Mutating an antibody Fv against ribosomal protein L7Ae

The target is ribosomal protein L7Ae from Bacillaceae, possibly a single domain of it: MGKYLNLIGLAYRARKVSLGEDSILQDIRSRKATLVLIANDASGNTRKRLTDKCNSYDIPYRIVGSRQELSHALGKEDRVAVSVKDEGFAKKLMQLIND

The starting design is an antibody Fv: VH: QVQLQESGPGLVAPSQSLSITCTVSGFSLEMYGVNWVRQPPGKGLEWLGMIKIQGGTLYNSALKSRLSISKDNSKSQVFLKMNSLHTDDTARYYCARVYKRAADYWGQGTTVTVSS VL: DIVLTQSPASLSASVGETVTITCRASGNIGRDLAWYQQKQGKSPQLLVYYASTLGDGVPSRFSGSGSGTQYSLKINSLQPDDFGSYYCQHSYNTYTFGGGTKLEIK

Predicted starting complex, target first:
């Protein structure tokens, strides 16, 4: 069980995340994104678009978990990525993921 | 407390190389990139370059052939090297944390004088 | 490369006045523009990023506006602590600073 998945759920309930590729890309472009998490089974095209945009805007990202795990943590279906919009949550998520 | 601190040679002869180290604390180089900026005495700010979170670099196009930026995430250090120094390179050199394509925290800067 | 032109180069104003500093880009940079304050002898400090978003802890009397090629920094009700130099900076592809605006007390 990934402790970071519970924290993603908490961040979602606190309204500190965005879901969906278009919204995540907009968060990156508008400087709202603080961390982007991408499922390890996201499509190659999705991964490339998100990581290229993160690199261009110098936004940290991690490829972690599965689509199923991310979707379950959020209480949603078919979620391949999430944008975290809060520095506190992002810092803690990075700590949990790097452990 | 986010902090950046530059450490450089102070005085350097023309035609030699400049090496400056930026030591950071209170944040991870895995989460933020770092800018390098200089300011000649009595003049404005000049961006030199940056190193991104993933290690890629961007440089001021006029200075690119003389600049190299690298980092060591485990030591929390970012390095600036500039070759073939001129007296015009005399300036205060800053490192600054990249934040949303701007620079939110700056070091105090270190003065480098290029003189015979 | 995109060039930023700041105007005016220097400006005198009294405490309590409202001033506006402008920054013009030589090409369209969208909203990829930031503003910094630098007091004499000190490091720059971020005021505004993404054209109009205030940095953390920046007083609301500062505001940024603009997009495309024209940008402004407005300072309402100048305080004694606001005097110094102001720089715009774009982050479109590479980064570049404007030439600066020196704000002096009248």
């Amino acid at each position: 069980m990934g402790k970071y998945l519970n924290l993603i759920g908490l961040a979602y309930r606190a309204r500190k995340v965005s879901l969906g590729e278009d919204s995540i890309l907009q968060d990156i472009r508008s400087r709202k994104a603080t961390l982007v998490l991408i499922a390890n089974d996201a499509s190659g095209n999705t991964r490339k678009r998100l990581t290229d945009k993160c690199n261009s805007y110098d936004i940290p990202y991690r490829i972690v978990g599965s689509r199923q795990e991310l979707s379950h943590a959020l209480g949603k279906e078919d979620r391949v990525a999430v944008s975290v919009k809060d520095e506190g949550f992002a810092k803690k998520l990075m700590q949990l993921i790097n452990d | 407390q986010v902090q950046l601190q530059e450490s450089g040679p102070g005085l350097v002869a023309p035609s030699q190389s400049l090496s400056i180290t930026c030591t950071v604390s209170g944040f991870s180089l895995e989460m933020y990139g770092v800018n390098w900026v200089r300011q000649p005495p009595g003049k404005g700010l000049e961006w030199l370059g940056m190193i991104k979170i993933q290690g890629g670099t961007l440089y001021n196009s006029a200075l690119k052939s003389r600049l190299s930026i690298s980092k060591d995430n485990s030591k929390s250090q970012v390095f600036l090297k500039m070759n073939s120094l001129h007296t015009d390179d005399t300036a205060r050199y800053y490192c600054a944390r990249v934040y949303k394509r701007a620079a939110d925290y700056w070091g105090q800067g270190t003065t480098v004088t290029v003189s015979s | 490369d995109i060039v930023l032109t700041q105007s005016p180069a220097s400006l005198s104003a009294s405490v309590g006045e409202t001033v506006t500093i402008t920054c013009r880009a030589s090409g369209n940079i969208g909203r990829d523009l930031a503003w910094y304050q630098q007091k004499q002898g000190k490091s720059p400090q971020l005021l505004v990023y993404y054209a109009s978003t205030l940095g953390d802890g920046v007083p609301s009397r500062f505001s940024g506006s603009g997009s495309g090629t024209q940008y402004s920094l407005k300072i309402n009700s100048l305080q004694p602590d606001d005097f110094g130099s102001y720089y715009c900076q774009h982050s479109y592809n590479t980064y570049t600073f404007g030439g600066g605006t020196k704000l002096e007390i009248k």

All structures and binding effects here are computed, not measured. Residues are numbered sequentially along each chain, not by an antibody scheme, and binder residues are marked VH or VL.

In the starting model, target R31 forms a salt bridge with VL D32 and is surrounded by VL Y49, VL Y50, VH K100 and VH R101. Target D58 hydrogen-bonds to the backbone of VH G33 and VH I53. In CDR-H1, VH M31 lies against target helix residues A90, K91 and M94, while VH E30 pairs with target R62. Each variant is built on, and compared with, the best design so far, called the parent.

VH K52→Y/VL Y49→S gives a large predicted loss. In the parent, VH K52 hydrogen-bonds to the backbone of target N55 and leans on target D58, and the framework residue VL Y49 touches target R31. The variant cannot be placed reliably, so its contacts are unknown and neither mutation can be singled out.

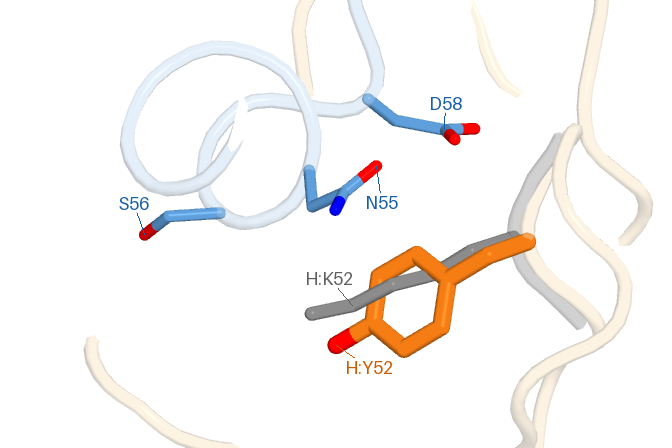
VH K52→Y beside target N55, S56 and D58, with the old side chain in gray, the new one in orange and target residues in blue. Each close-up shows one of several predicted models, with close polar atoms joined by dashes; the text follows the consensus of the predictions, so the two can differ.

With VH Q54→K/VH R101→F, predicted binding is stronger. The phenylalanine in CDR-H3 keeps the arginine's contacts with target R31 and Y57 without putting a positive charge beside R31. The lysine in CDR-H2 stays against target Y61 and also reaches target N55. Elsewhere, VH R97 gains a salt bridge to target E87, VH M31 reaches target P60, and VH K52 loses its hydrogen bond to target N55. Relief of charge repulsion is a plausible cause, though the two mutations are not separated. This variant becomes the parent.

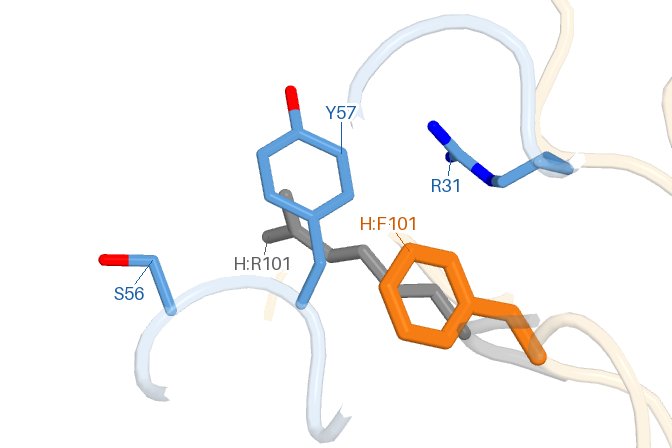
VH R101→F beside target R31, S56 and Y57.

VH Y99→W/VL Y50→T makes predicted binding much weaker. VH Y99 only grazes target E87, whereas the tryptophan rests against it and donates a hydrogen bond, but the salt bridge from VH R97 to that glutamate disappears. In CDR-L2, the ring that covers target S30 and R31 gives way to a threonine that hardly reaches R31. These losses may outweigh the new bond.

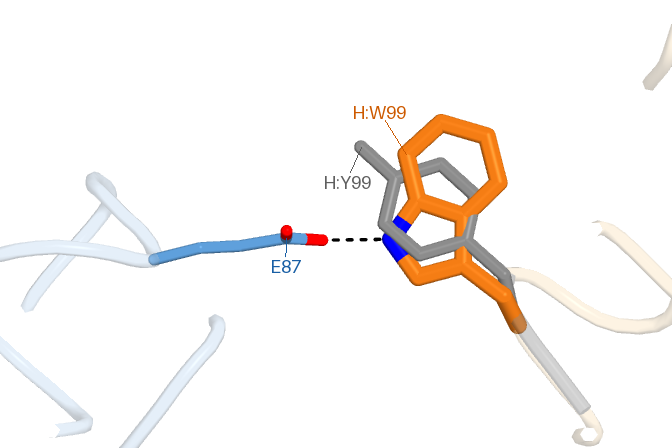
VH Y99→W beside target E87.

For VH K54→R/VH K100→G, the predicted loss is large. The parent's VH K54 touches target N55 and Y61, and its VH K100 hydrogen-bonds to target T34 and the backbone of target R31 and A33. Glycine has no side chain for such bonds and may loosen CDR-H3, but with no dependable model of the complex, the arginine cannot be ruled out.

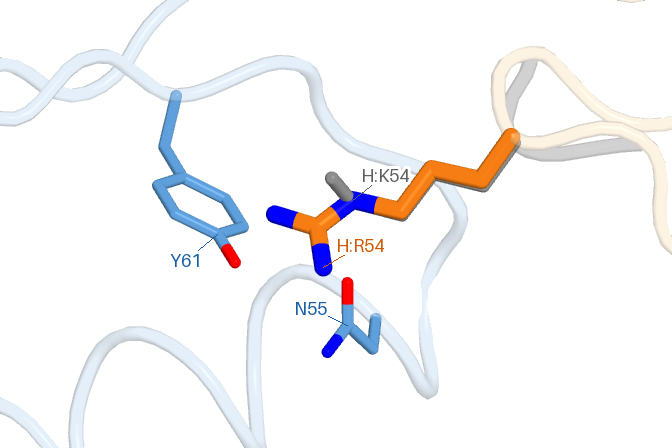
VH K54→R, laid onto the parent's pose, with target N55 and Y61.

VH K52→R/VH Y99→H is predicted to bind far more weakly. The original lysine lies against target D58, and the tyrosine is at the fringe of target E87. The variant finds no clear binding orientation. Arginine keeps the charge with a broader tip that may fit poorly, although the histidine could also be responsible.

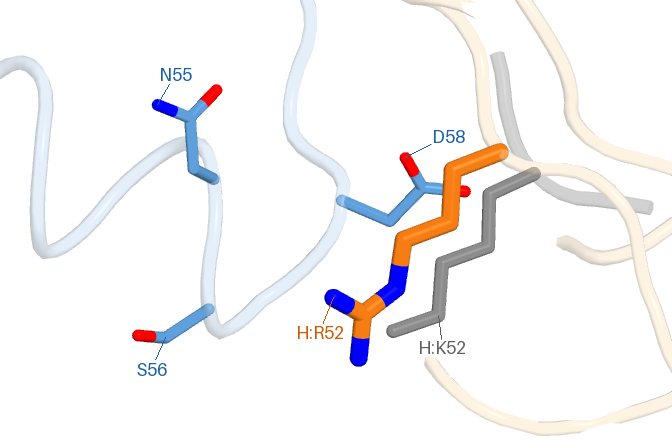
VH K52→R near target N55, S56 and D58.

VH Y99→S alone brings a predicted gain. The tyrosine's marginal contact with target E87 goes, and the serine makes no lasting contact of its own, so the contacts do not explain the result. A smaller residue may let CDR-H3 settle more easily. The mutation is carried forward.

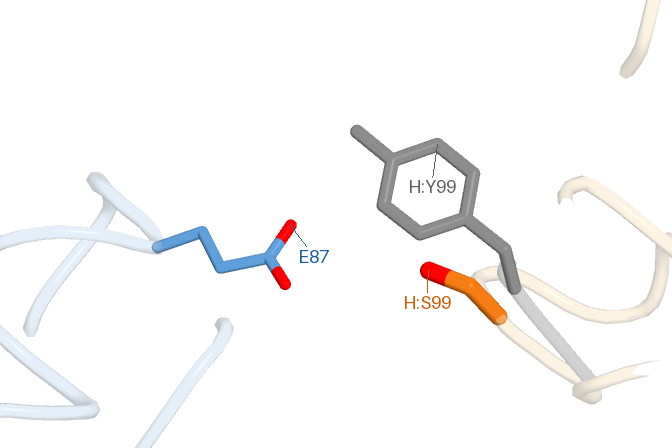
VH Y99→S near target E87.

After VH E30→S/VL D32→E, predicted binding is much weaker. The parent's VH E30 forms a salt bridge with target R62 and a hydrogen bond with target N98, while VL D32 pairs with target R31. Serine removes the first charge, and glutamate moves the second outward by one carbon. Either could matter, and the variant's placement is too uncertain to tell.

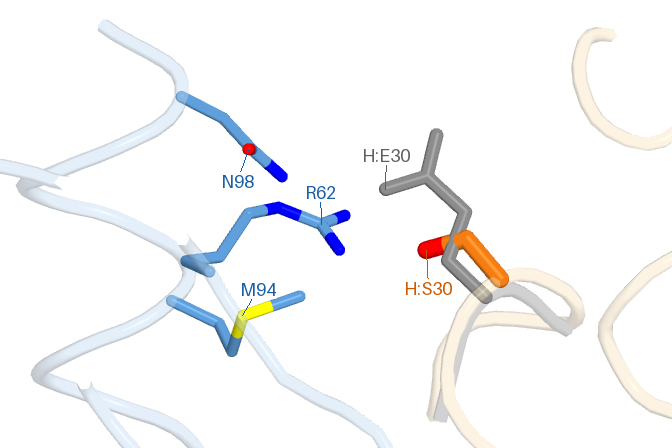
VH E30→S, laid onto the parent's pose, with target R62, M94 and N98.

VH I53→V/VH F101→R produces a large predicted loss. VH I53 sits against target D58 and P60, and VH F101 against target R31 and Y57. No trustworthy pose emerges. Valine offers less nonpolar surface, and arginine would presumably restore the repulsion with target R31.

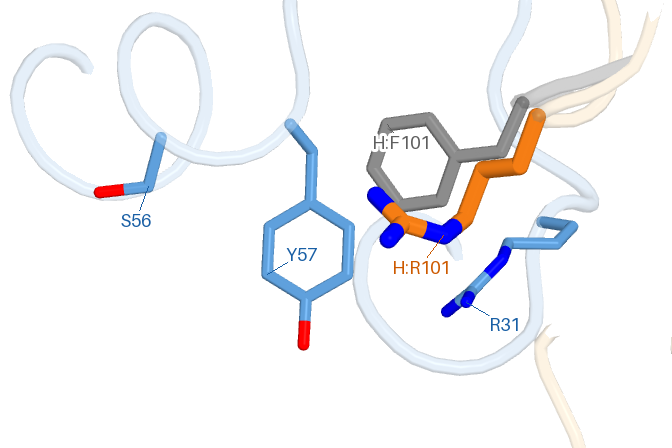
VH F101→R, laid onto the parent's pose, with target R31, S56 and Y57.

At the same positions, VH I53→L/VH F101→D leaves predicted binding far weaker. Again the complex is unresolved. Leucine branches differently and may fit less well by target D58 and P60. Aspartate could in principle attract target R31, but it gives up the ring that meets target Y57 and brings an acid into the neighborhood of target D58.

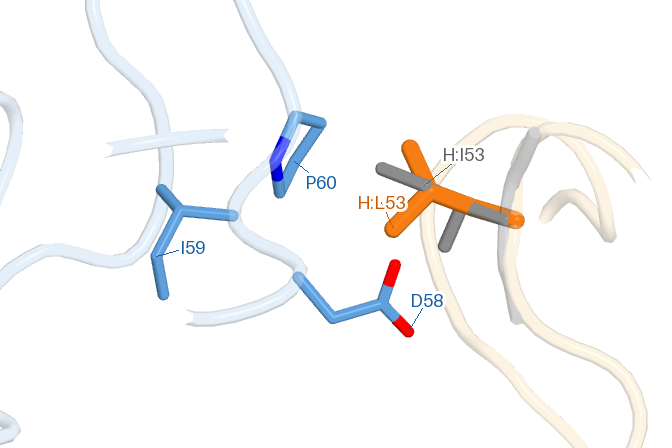
VH I53→L, laid onto the parent's pose, with target D58, I59 and P60.

VH E30→H/VH F101→V comes out as a large predicted loss. Histidine only brushes target P60, R62 and M94, without the glutamate's salt bridge to R62 or hydrogen bond to target N98. Valine still meets target R31 but falls short of target Y57. VH K54 also loses a hydrogen bond that it makes to target Y61 in the parent, and renewed contact between VL Y50 and target S30 apparently does not compensate.

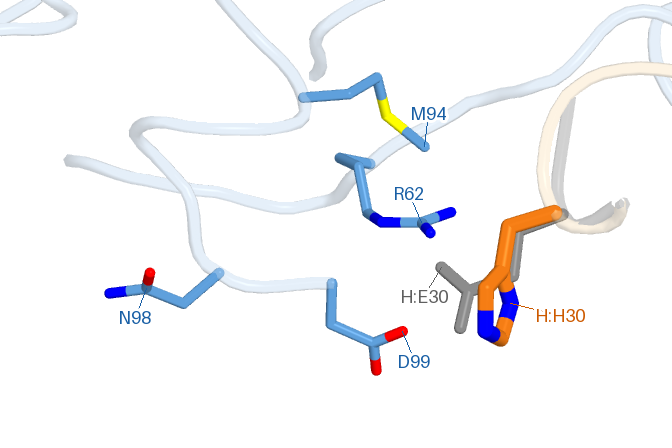
VH E30→H near target R62, M94, N98 and D99.

With VH G33→L/VH K100→H, predicted binding weakens sharply. In the parent, VH G33 just skims target D58 and VH K100 lies along target R31. Leucine may crowd the space by D58, and histidine lacks lysine's reach and steady charge, but there is no reliable structure to check either idea.

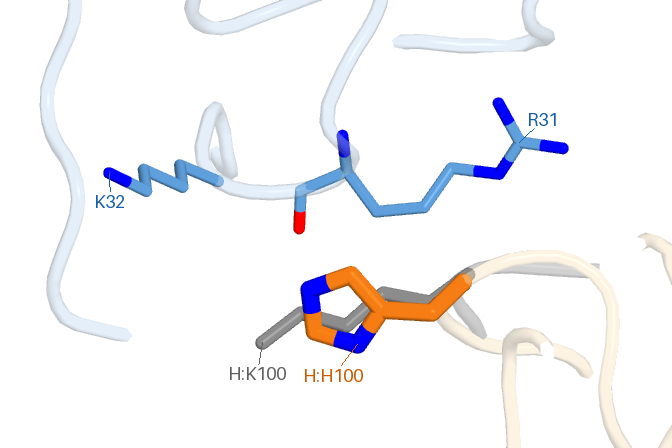
VH K100→H, laid onto the parent's pose, with target R31 and K32.

VH A103→S/VL Y95→F yields a predicted gain. Neither position, in CDR-H3 and CDR-L3 respectively, holds a contact with the target before or after. Elsewhere, VL Y50 picks up target S30, VH F101 loses touch with target R31, and the VH G26 backbone drops a hydrogen bond to target K91. These shifts offer no clear explanation, and the effect may come through loop shape. Both mutations join the parent.

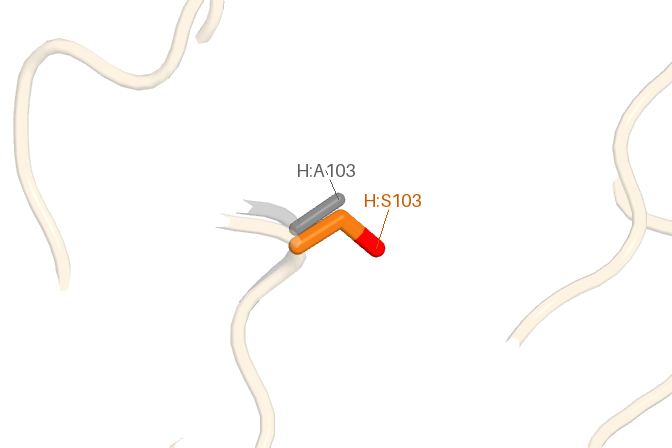
VH A103→S, with no target residue close enough to be drawn.

For VH K52→Y/VH K54→S, predicted binding is much weaker. Tyrosine keeps the contact with target D58, but serine abandons the hydrogen bond and packing with target Y61 and only grazes D58. VH G33 gains a backbone hydrogen bond to target D58, and VH M50 now touches it too. Losing Y61 is a plausible cost, yet both variants containing VH K52→Y fare poorly, so the tyrosine may contribute.

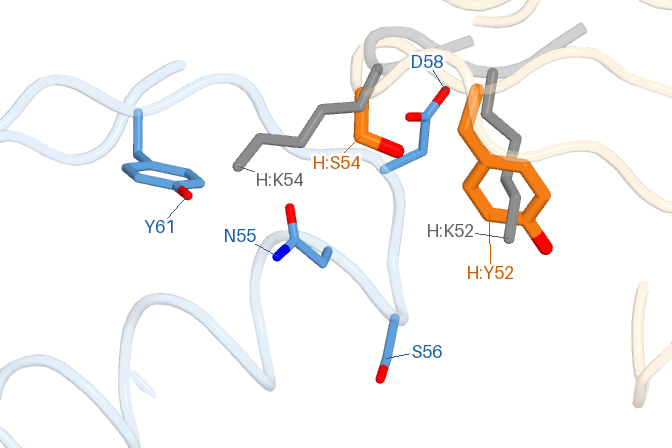
VH K52→Y/VH K54→S near target N55, S56, D58 and Y61.

The single mutation VH K100→Q causes a large predicted loss. The lysine rests against target R31, and with glutamine the Fv has no well-defined position on the target. In earlier models this lysine also hydrogen-bonds to the backbone of target R31 and A33, so its long, charged side chain may suit the carbonyls of that loop. This would also fit the variants carrying glycine or histidine here.

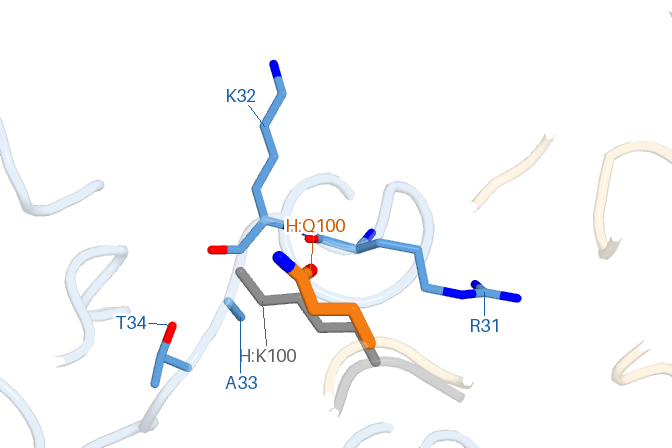
VH K100→Q, laid onto the parent's pose, with target R31, K32, A33 and T34.

VH I53→P/VH R97→Y is predicted to bind much more weakly. VH I53 covers target D58, I59 and P60 and hydrogen-bonds to D58 through its backbone, while VH R97 pairs with target E87. Proline has no backbone NH and tyrosine no positive charge, so both interactions are probably at risk, though the variant gives no usable pose.

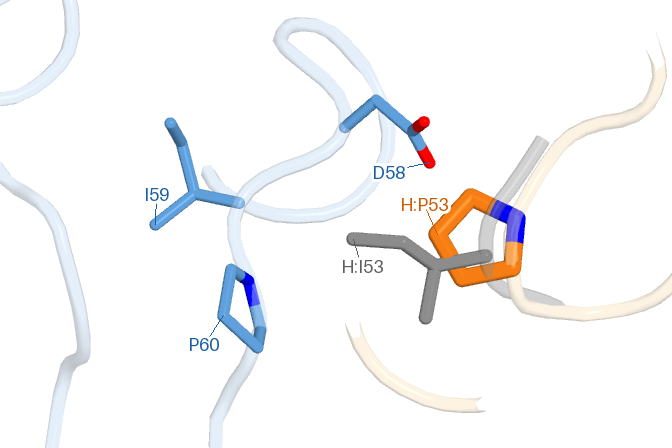
VH I53→P, laid onto the parent's pose, with target D58, I59 and P60.

VH M31→Q/VL D32→T results in a large predicted loss. The methionine nestles among target P60, A90, K91 and M94, a mostly nonpolar patch likely to disfavor an amide. Threonine cannot replace the aspartate's salt bridge with target R31. The modelled complex is uncertain, and the two effects cannot be separated.

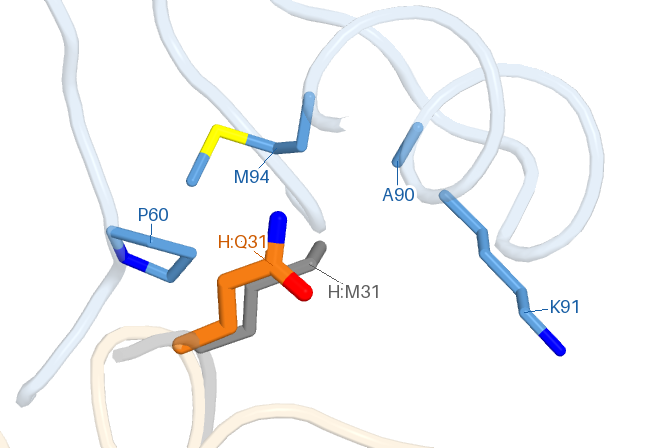
VH M31→Q, laid onto the parent's pose, with target P60, A90, K91 and M94.

The best design carries VH Q54→K/VH Y99→S/VH R101→F/VH A103→S/VL Y95→F, and its predicted binding is far stronger than that of the starting design, with a confidently modelled interface.

Its sequence is: VH: QVQLQESGPGLVAPSQSLSITCTVSGFSLEMYGVNWVRQPPGKGLEWLGMIKIKGGTLYNSALKSRLSISKDNSKSQVFLKMNSLHTDDTARYYCARVSKFASDYWGQGTTVTVSS VL: DIVLTQSPASLSASVGETVTITCRASGNIGRDLAWYQQKQGKSPQLLVYYASTLGDGVPSRFSGSGSGTQYSLKINSLQPDDFGSYYCQHSYNTFTFGGGTKLEIK

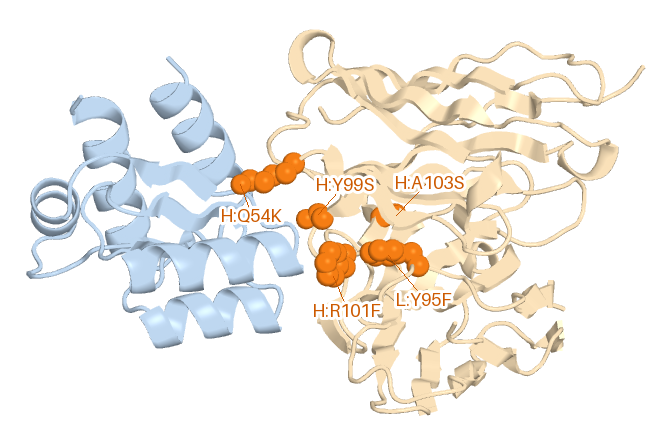
The whole final complex, with the target in pale blue, the binder in pale orange and the side chains that differ from the start as orange spheres.

Against this target, the predictions favor matched charges: acids at VH 30 and VL 32 for target R62 and R31, and arginine at VH 97 for target E87, which also hydrogen-bonds to VH Y32. They favor nonpolar packing from VH M31 between target P60 and the helix bearing M94, from VH I53 along target D58 to P60, and from an uncharged ring at VH 101 against target Y57 and D58. The preferred design keeps VL Y49 and VL Y50 around target R31, with lysines at VH 52, 54 and 100 facing target D58, Y61 and R31. Only the preferences for lysine over glutamine at VH 100 and serine over tyrosine at VH 99 rest on single mutations. The paired mutations suggest, less firmly, avoiding a charge at VH 101, bulk at VH 33 or 52, and changes that break the salt bridges or trim the packing side chains.